Our target was a DUF7698 family protein from Eubacterium, or possibly one domain of it.

Target sequence: MKKIKLFEDLEKGIVNYKEVKFNNTLYVAYQHAKQSGNDLIDFDEVIWDRDVEDIMDFCKENDIKQFTISSTYSSLIETVALFEENGAKLRGLTKTKSCIKDYMTGEPKMIPAFLMVI

Starting minibinder, 70 residues: GPSIEEIVQQAQADMAAAGDDNKAMFAVLVKTKKALMGKPEIKDPDVVNLILIPLVQMHLDQRKAKEAAQ

The site combined a target loop from Thr72 to Ser74, a helical stretch from Leu76 to Glu84, and strand residues Lys89 to Leu93, Pro112 and Phe114. The starting binder could not be placed on the target with confidence.

All structures and binding outcomes here were computed, not measured. Each variant was built on the best design so far, the parent, and compared with it.

## Variant 1: p.Leu60Pro

We began in the binder's third helix, at Leu60, which had no dependable contacts. Carrying p.Leu60Pro, the binder was predicted to attach less firmly. Its placement stayed uncertain. Losing a large hydrophobic side chain may have hurt, and proline also tends to disrupt helices.

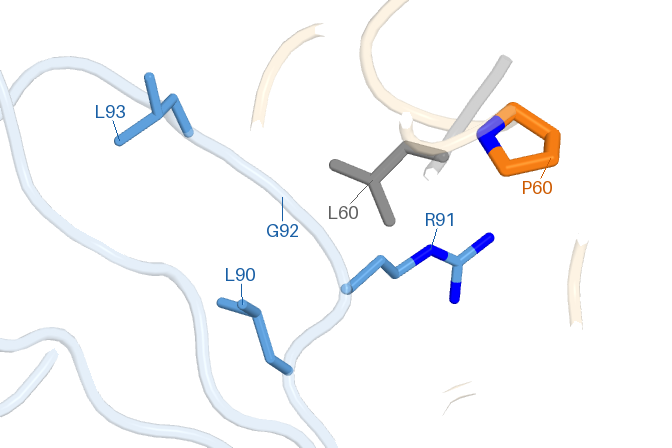
The swap p.Leu60Pro, with the old side chain in gray, the new one in orange, and target Leu90, Arg91, Gly92 and Leu93 in blue. Dashes in these pictures mark polar contacts in a single prediction; the text follows the consensus of the predictions, so the two can differ.

## Variant 2: p.Asn49Ser + p.Gln57Leu

Next came two amides in the same helix, Asn49 and Gln57, neither with an established partner. With p.Asn49Ser + p.Gln57Leu, predicted binding weakened. No reliable pose emerged, so contacts could not explain the result.

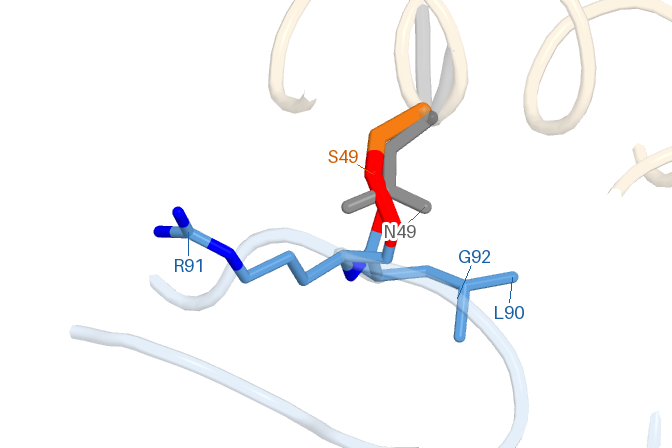
The swap p.Asn49Ser near target Leu90, Arg91 and Gly92, with the parent overlaid on the new pose.

## Variant 3: p.Phe26Glu

In the binder's second helix, Phe26, its contacts also unsettled, became glutamate. Compared with the parent, the p.Phe26Glu variant was computed to bind worse. The pose remained unresolved, though trading an aromatic ring for a charge may have removed useful hydrophobic surface.

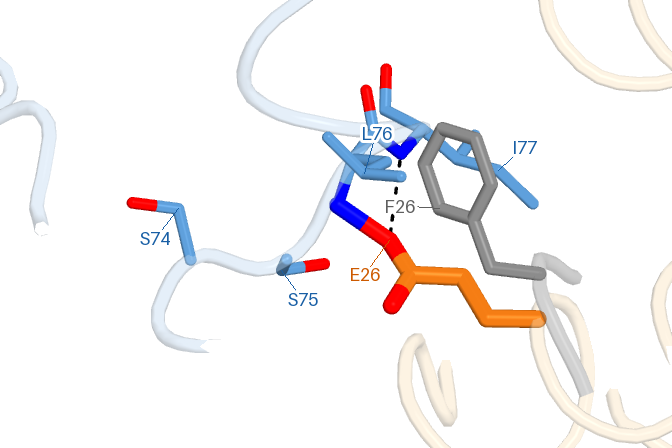
The swap p.Phe26Glu near target Ser74 to Ile77, with the parent overlaid on the new pose.

## Variant 4: p.Val56Arg

Back in the third helix, Val56, with no assignable partner, became arginine. In terms of predicted binding, p.Val56Arg was a step backward. Again the placement was doubtful; a long, charged side chain was perhaps a poor substitute for a compact, nonpolar one.

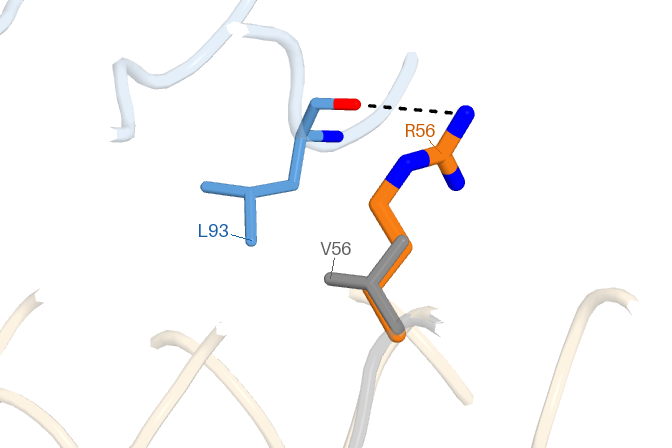
The swap p.Val56Arg near target Leu93, with the parent overlaid on the new pose.

## Variant 5: p.Phe26His + p.Leu60Arg

Here binder Phe26 and Leu60, both lacking defined contacts, turned polar together. Put simply, p.Phe26His + p.Leu60Arg was expected to make the binder stick less tightly. It still had no settled position, and neither swap could be blamed alone.

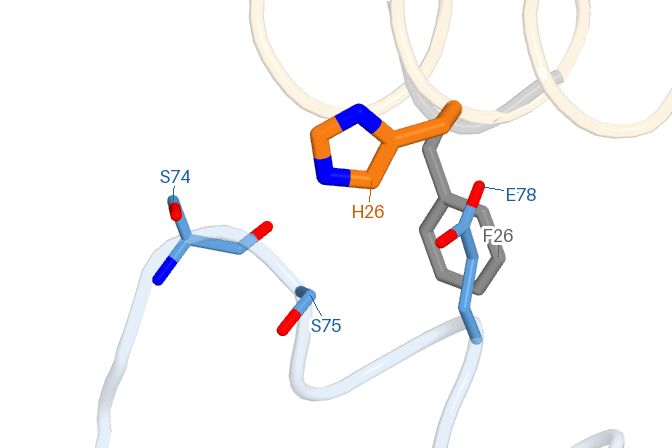
The swap p.Phe26His near target Ser74, Ser75 and Glu78, with the parent overlaid on the new pose.

## Variant 6: p.Pro54Asp

Pro54, inside the binder's third helix and without known contacts, became aspartate. What p.Pro54Asp did to predicted binding was improve it greatly, and this variant became the parent.

The binder now had a credible pose, with its second and third helices against the site. Yet Asp54 itself made no consistent contact with the target. Proline lacks the backbone NH needed for helical hydrogen bonding, so removing it probably let the helix form properly and present its other side chains.

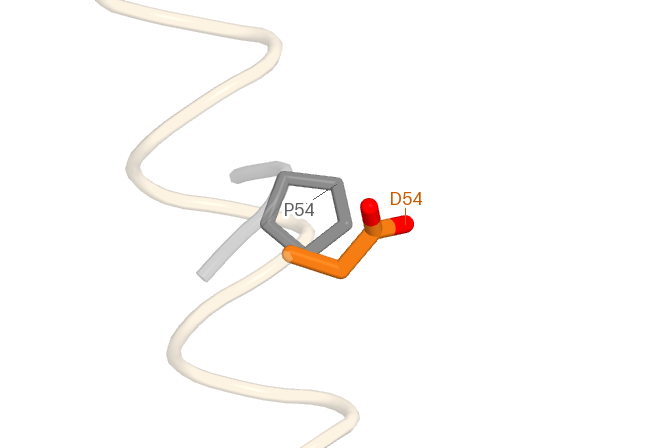
The swap p.Pro54Asp, with no target residue close enough to draw.

## Variant 7: p.Leu29Met

In this parent, second-helix Leu29 rested against target Ile77. Carrying p.Leu29Met, the binder was predicted to attach far less firmly. Methionine still met Ile77, so the contacts did not explain the drop. Possibly branched leucine fitted more snugly than a flexible, unbranched chain.

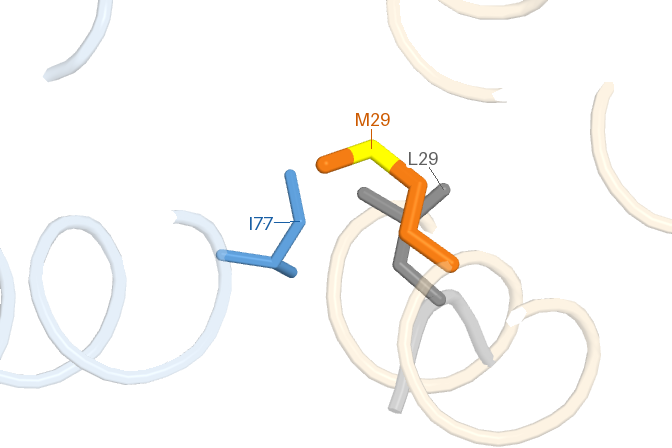
The swap p.Leu29Met beside target Ile77.

## Variant 8: p.Lys33Tyr + p.Asn49Trp

Binder Lys33 lay against target Glu78, formed a salt bridge with it, and hydrogen-bonded to the Ser74 backbone. Binder Asn49 hydrogen-bonded to the backbone of target Tyr73. With p.Lys33Tyr + p.Asn49Trp, modelled binding weakened sharply. The pose became uncertain, plausibly because bulky aromatics could not reproduce those polar links.

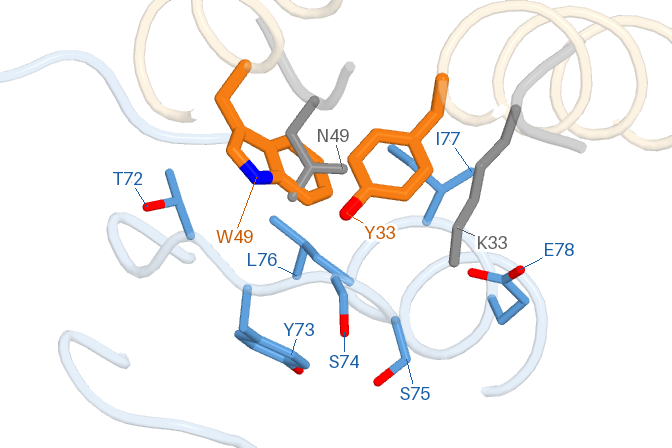
The swaps p.Lys33Tyr + p.Asn49Trp with target Thr72 to Glu78.

## Variant 9: p.Asn49Gly + p.Ile53Phe

Binder Asn49, bonded to the target's Tyr73 backbone, now changed along with Ile53, which only grazed target Leu93 and Phe114. Set against the parent, p.Asn49Gly + p.Ile53Phe was computed to bind far worse. No trustworthy placement remained. Glycine may have cost the hydrogen bond and loosened the helix, or phenylalanine may have crowded the interface.

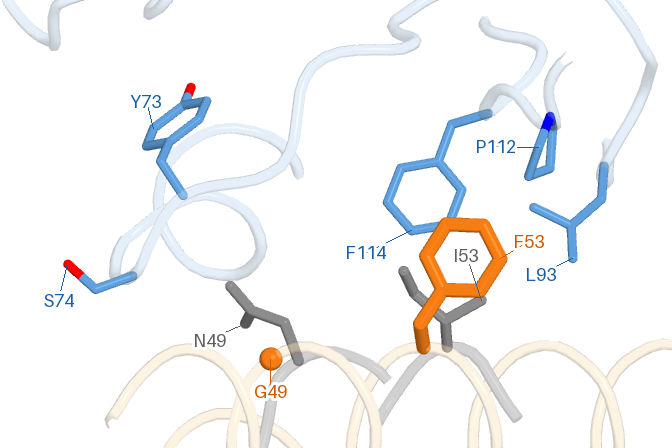
The swaps p.Asn49Gly + p.Ile53Phe with target Tyr73, Ser74, Leu93, Pro112 and Phe114.

## Variant 10: p.Phe26Asn + p.Leu29Val

Binder Phe26 nestled among target Val80, Ala81, Glu84 and Leu90, while binder Leu29 covered target Ile77. In terms of predicted binding, p.Phe26Asn + p.Leu29Val was a long step backward. The binder lost its defined pose. Both side chains shrank and one became polar, which likely left this mostly hydrophobic patch poorly covered.

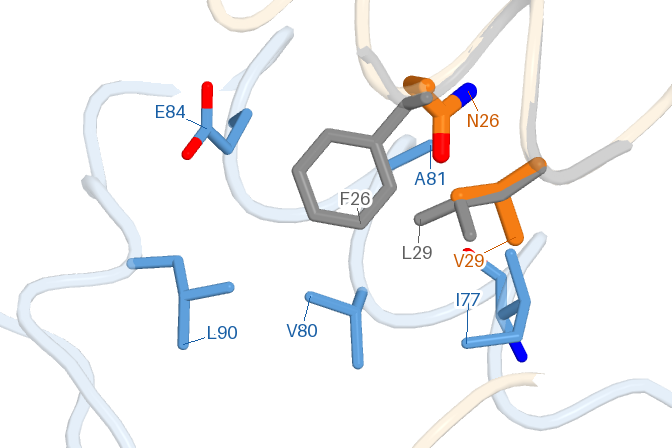
The swaps p.Phe26Asn + p.Leu29Val, overlaid on the parent's pose, with target Ile77, Val80, Ala81, Glu84 and Leu90.

## Variant 11: p.Leu60Glu

Binder Leu60 lay over target Gly92. Put simply, p.Leu60Glu was expected to make the binder stick much less tightly. Glutamate reached the same glycine, so the difference was probably chemical: that spot, near target Leu90 and Leu93, seemed to suit a nonpolar cover better than a charge that must shed water.

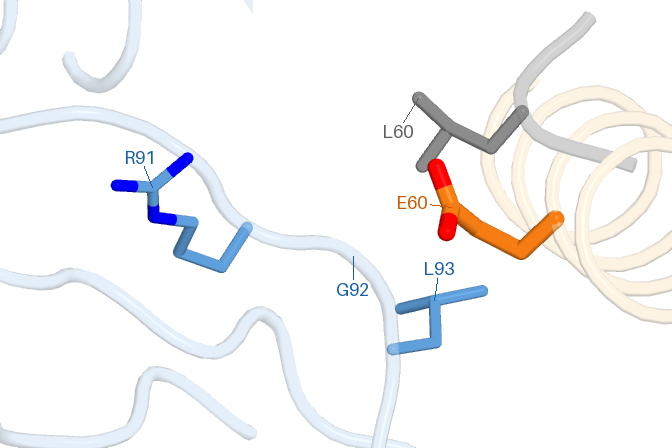
The swap p.Leu60Glu beside target Arg91, Gly92 and Leu93.

## Variant 12: p.Met25Phe + p.Leu52Phe

Binder Met25, in the second helix, just brushed target Leu90, and Leu52, in the third, leaned on target Ile77. What p.Met25Phe + p.Leu52Phe did to computed binding was reduce it severely. The pose was no longer reliable. Either rigid ring might have overfilled the interface or disturbed the packing between the binder's helices.

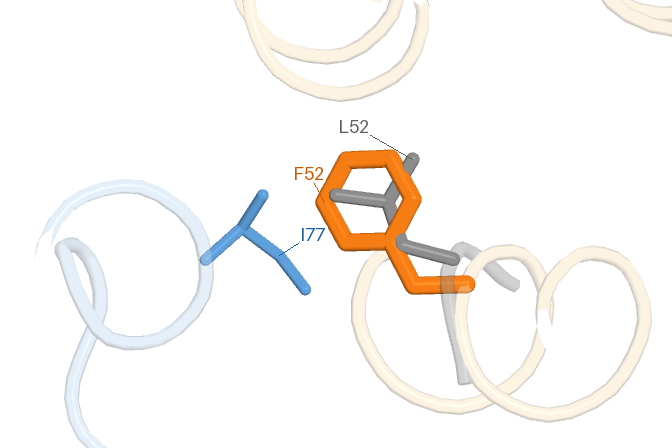
The swap p.Leu52Phe beside target Ile77.

## Variant 13: p.Asn22Pro + p.Leu60Asn

Asn22, early in the binder's second helix, touched and hydrogen-bonded to target Glu84, while binder Leu60 covered target Gly92. Carrying p.Asn22Pro + p.Leu60Asn, the binder was predicted to attach far less firmly. Its placement became unclear, perhaps because it lost a hydrogen-bond donor and a hydrophobic contact at once.

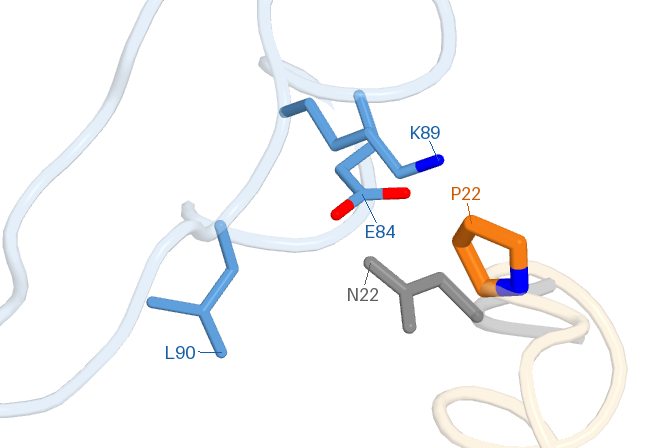
The swap p.Asn22Pro, overlaid on the parent's pose, with target Glu84, Lys89 and Leu90.

## Variant 14: p.Asn22Lys

Now binder Asn22, the hydrogen-bond partner of target Glu84, changed alone. With p.Asn22Lys, predicted binding weakened greatly. Yet lysine formed a salt bridge with Glu84, and binder Ile53 gained packing against target Phe114. Those contacts did not account for the loss; the short, neutral amide may simply have fitted better.

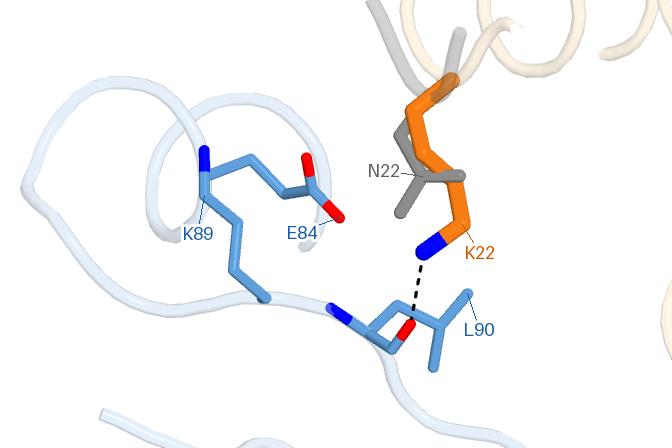
The swap p.Asn22Lys with target Glu84, Lys89 and Leu90.

## Variant 15: p.Asn22Pro

The same asparagine, bonded to target Glu84, then became proline with no accompanying swap. Weighed against the parent, p.Asn22Pro was computed to bind far worse.

The pose shifted, bringing Pro22 onto target Leu90 and Arg91. Binder Phe26 and Lys33 gained packing with target Ile77 but lost it with Glu84 and Glu78, respectively. Binder Leu29 reached target Phe114, and binder Gln57 left target Leu93. This suggested that Asn22 had helped hold the interface in register.

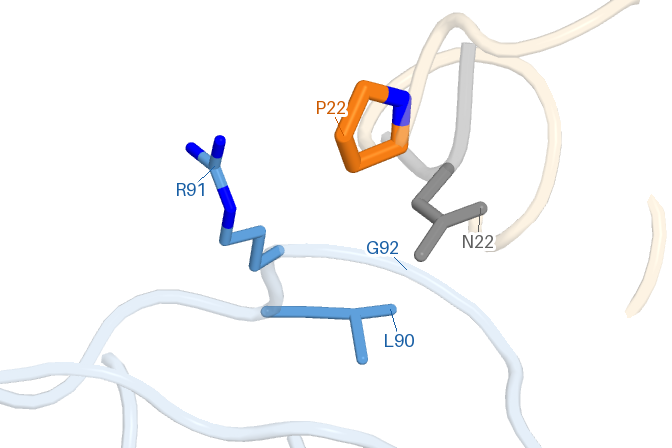
The swap p.Asn22Pro near target Leu90, Arg91 and Gly92, with the parent overlaid on the new pose.

## Variant 16: p.Val30Phe + p.Gln57Arg

Val30, in the binder's second helix, scarcely reached target Ile77 and Glu78, while binder Gln57 rested on target Leu93. In terms of predicted binding, p.Val30Phe + p.Gln57Arg was an improvement, and both swaps joined p.Pro54Asp in the new parent.

Phe30 spread across target Ile77, Glu78 and Ala81, and Arg57 lay along target Leu93 and Pro112. Binder Phe26 exchanged target Leu90 for Ile77, while binder Asn49 and Ile53 gained packing with target Ser74 and Thr72, respectively. The larger side chains probably filled unused space, though neither was tested alone.

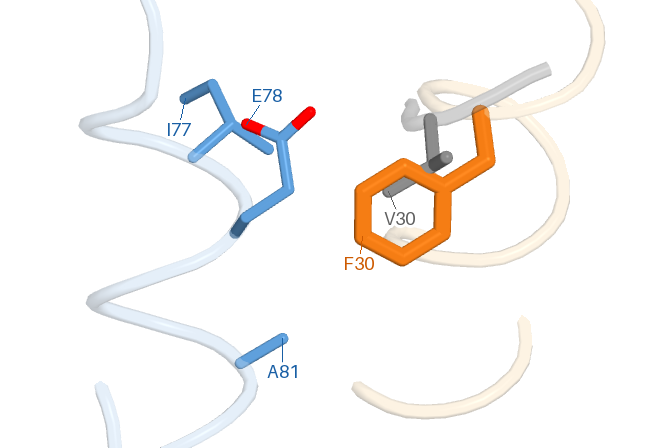
The swap p.Val30Phe with target Ile77, Glu78 and Ala81.

## Variant 17: p.Asn49Ser + p.Leu60Thr

Binder Asn49 now engaged the target's Tyr73 backbone and Ser74, and binder Leu60 sat among target Leu90, Gly92, Leu93 and Phe114. Put simply, p.Asn49Ser + p.Leu60Thr was expected to loosen binding greatly.

Serine kept the backbone hydrogen bond but not the Ser74 contact, and threonine only skimmed Gly92 and Leu93. Binder Ile53 picked up target Leu93 and Phe114, while binder Asn22 lost its packing with target Glu84. The shorter side chains likely left gaps.

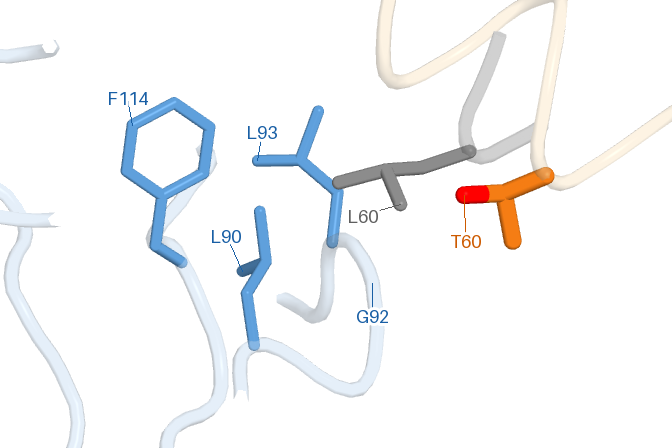
The swap p.Leu60Thr with target Leu90, Gly92, Leu93 and Phe114.

## Variant 18: p.Asn22Pro + p.Asn49Asp

In this parent, Asn22 hydrogen-bonded to both target Glu84 and the Leu90 backbone, while binder Asn49 held the target loop at Tyr73 and Ser74. What p.Asn22Pro + p.Asn49Asp did to predicted binding was reduce it steeply. The binder took a different pose, with Pro22 against target Thr72, Tyr73, Ser74 and Leu76, and Asp49 against target Gly92. Neither replacement offered a side-chain hydrogen-bond donor, which may have removed the cues for orientation.

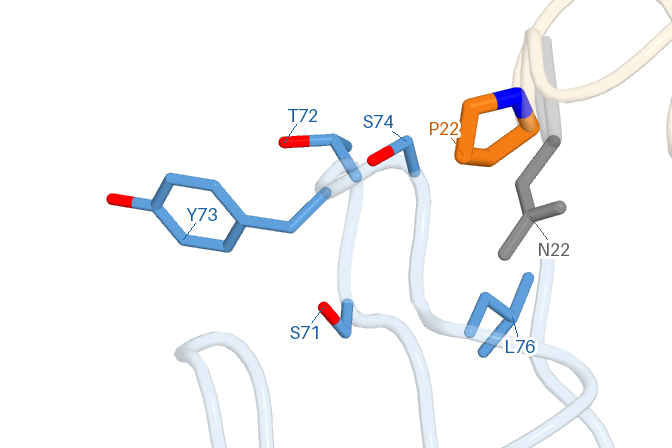
The swap p.Asn22Pro near target Ser71 to Ser74 and Leu76, with the parent overlaid on the new pose.

## Variant 19: p.Lys33Asp + p.Ile53Val

Binder Lys33 formed a salt bridge with target Glu78, and binder Ile53 pressed against target Thr72 and Leu76. Carrying p.Lys33Asp + p.Ile53Val, the binder was predicted to attach far less firmly. No dependable pose survived. Aspartate probably repelled Glu78 and valine offered less packing surface, but their effects could not be separated.

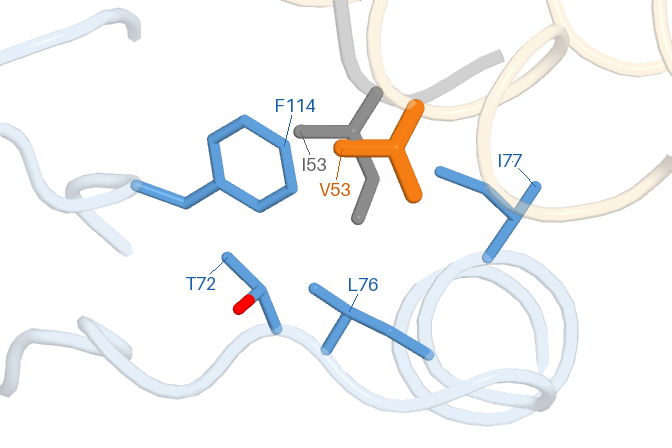
The swap p.Ile53Val with target Thr72, Leu76, Ile77 and Phe114.

## What the target wanted

The best design was variant 16, carrying p.Val30Phe + p.Pro54Asp + p.Gln57Arg. Its interface was confidently modelled, and it was predicted to bind far better than the start.

Final sequence: GPSIEEIVQQAQADMAAAGDDNKAMFAVLFKTKKALMGKPEIKDPDVVNLILIDLVRMHLDQRKAKEAAQ

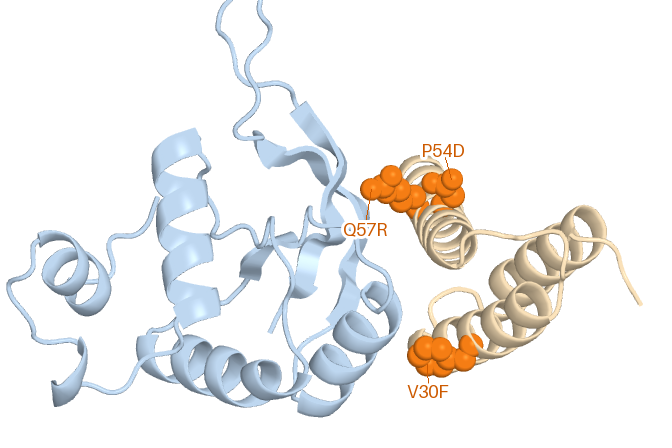
The final complex, with the target in pale blue, the binder in pale orange, and side chains differing from the start as orange spheres.

So the predictions favored two helices presenting a hydrophobic face with polar anchors. On the binder's second helix, aromatic Phe26 and Phe30 and branched Leu29 covered the target helix around Ile77 and Ala81. On the third, Ile53 met target Thr72 and Leu76, Val56 met target Phe114, and Leu60 covered the target strands around Gly92. The long side chain of binder Arg57 reached target Leu93 and Pro112.

Around that face, the models favored asparagine at binder position 22, for target Glu84 and the Leu90 backbone, and at 49, for the target's Tyr73 backbone. They also kept a positive charge at 33, opposite target Glu78. Binder Glu67 paired with target Arg91 but was never varied. Single swaps gave the clearest evidence for Asn22, Leu29 and Leu60, whereas positions 30, 33, 49, 53 and 57 changed only in pairs.

The predictions argued against charging or shrinking the hydrophobic face, replacing the polar anchors, or adding bulk where contact was already close. Above all, they favored a third helix without proline: the largest predicted gain came at position 54, from a residue with no steady hold on the target at all.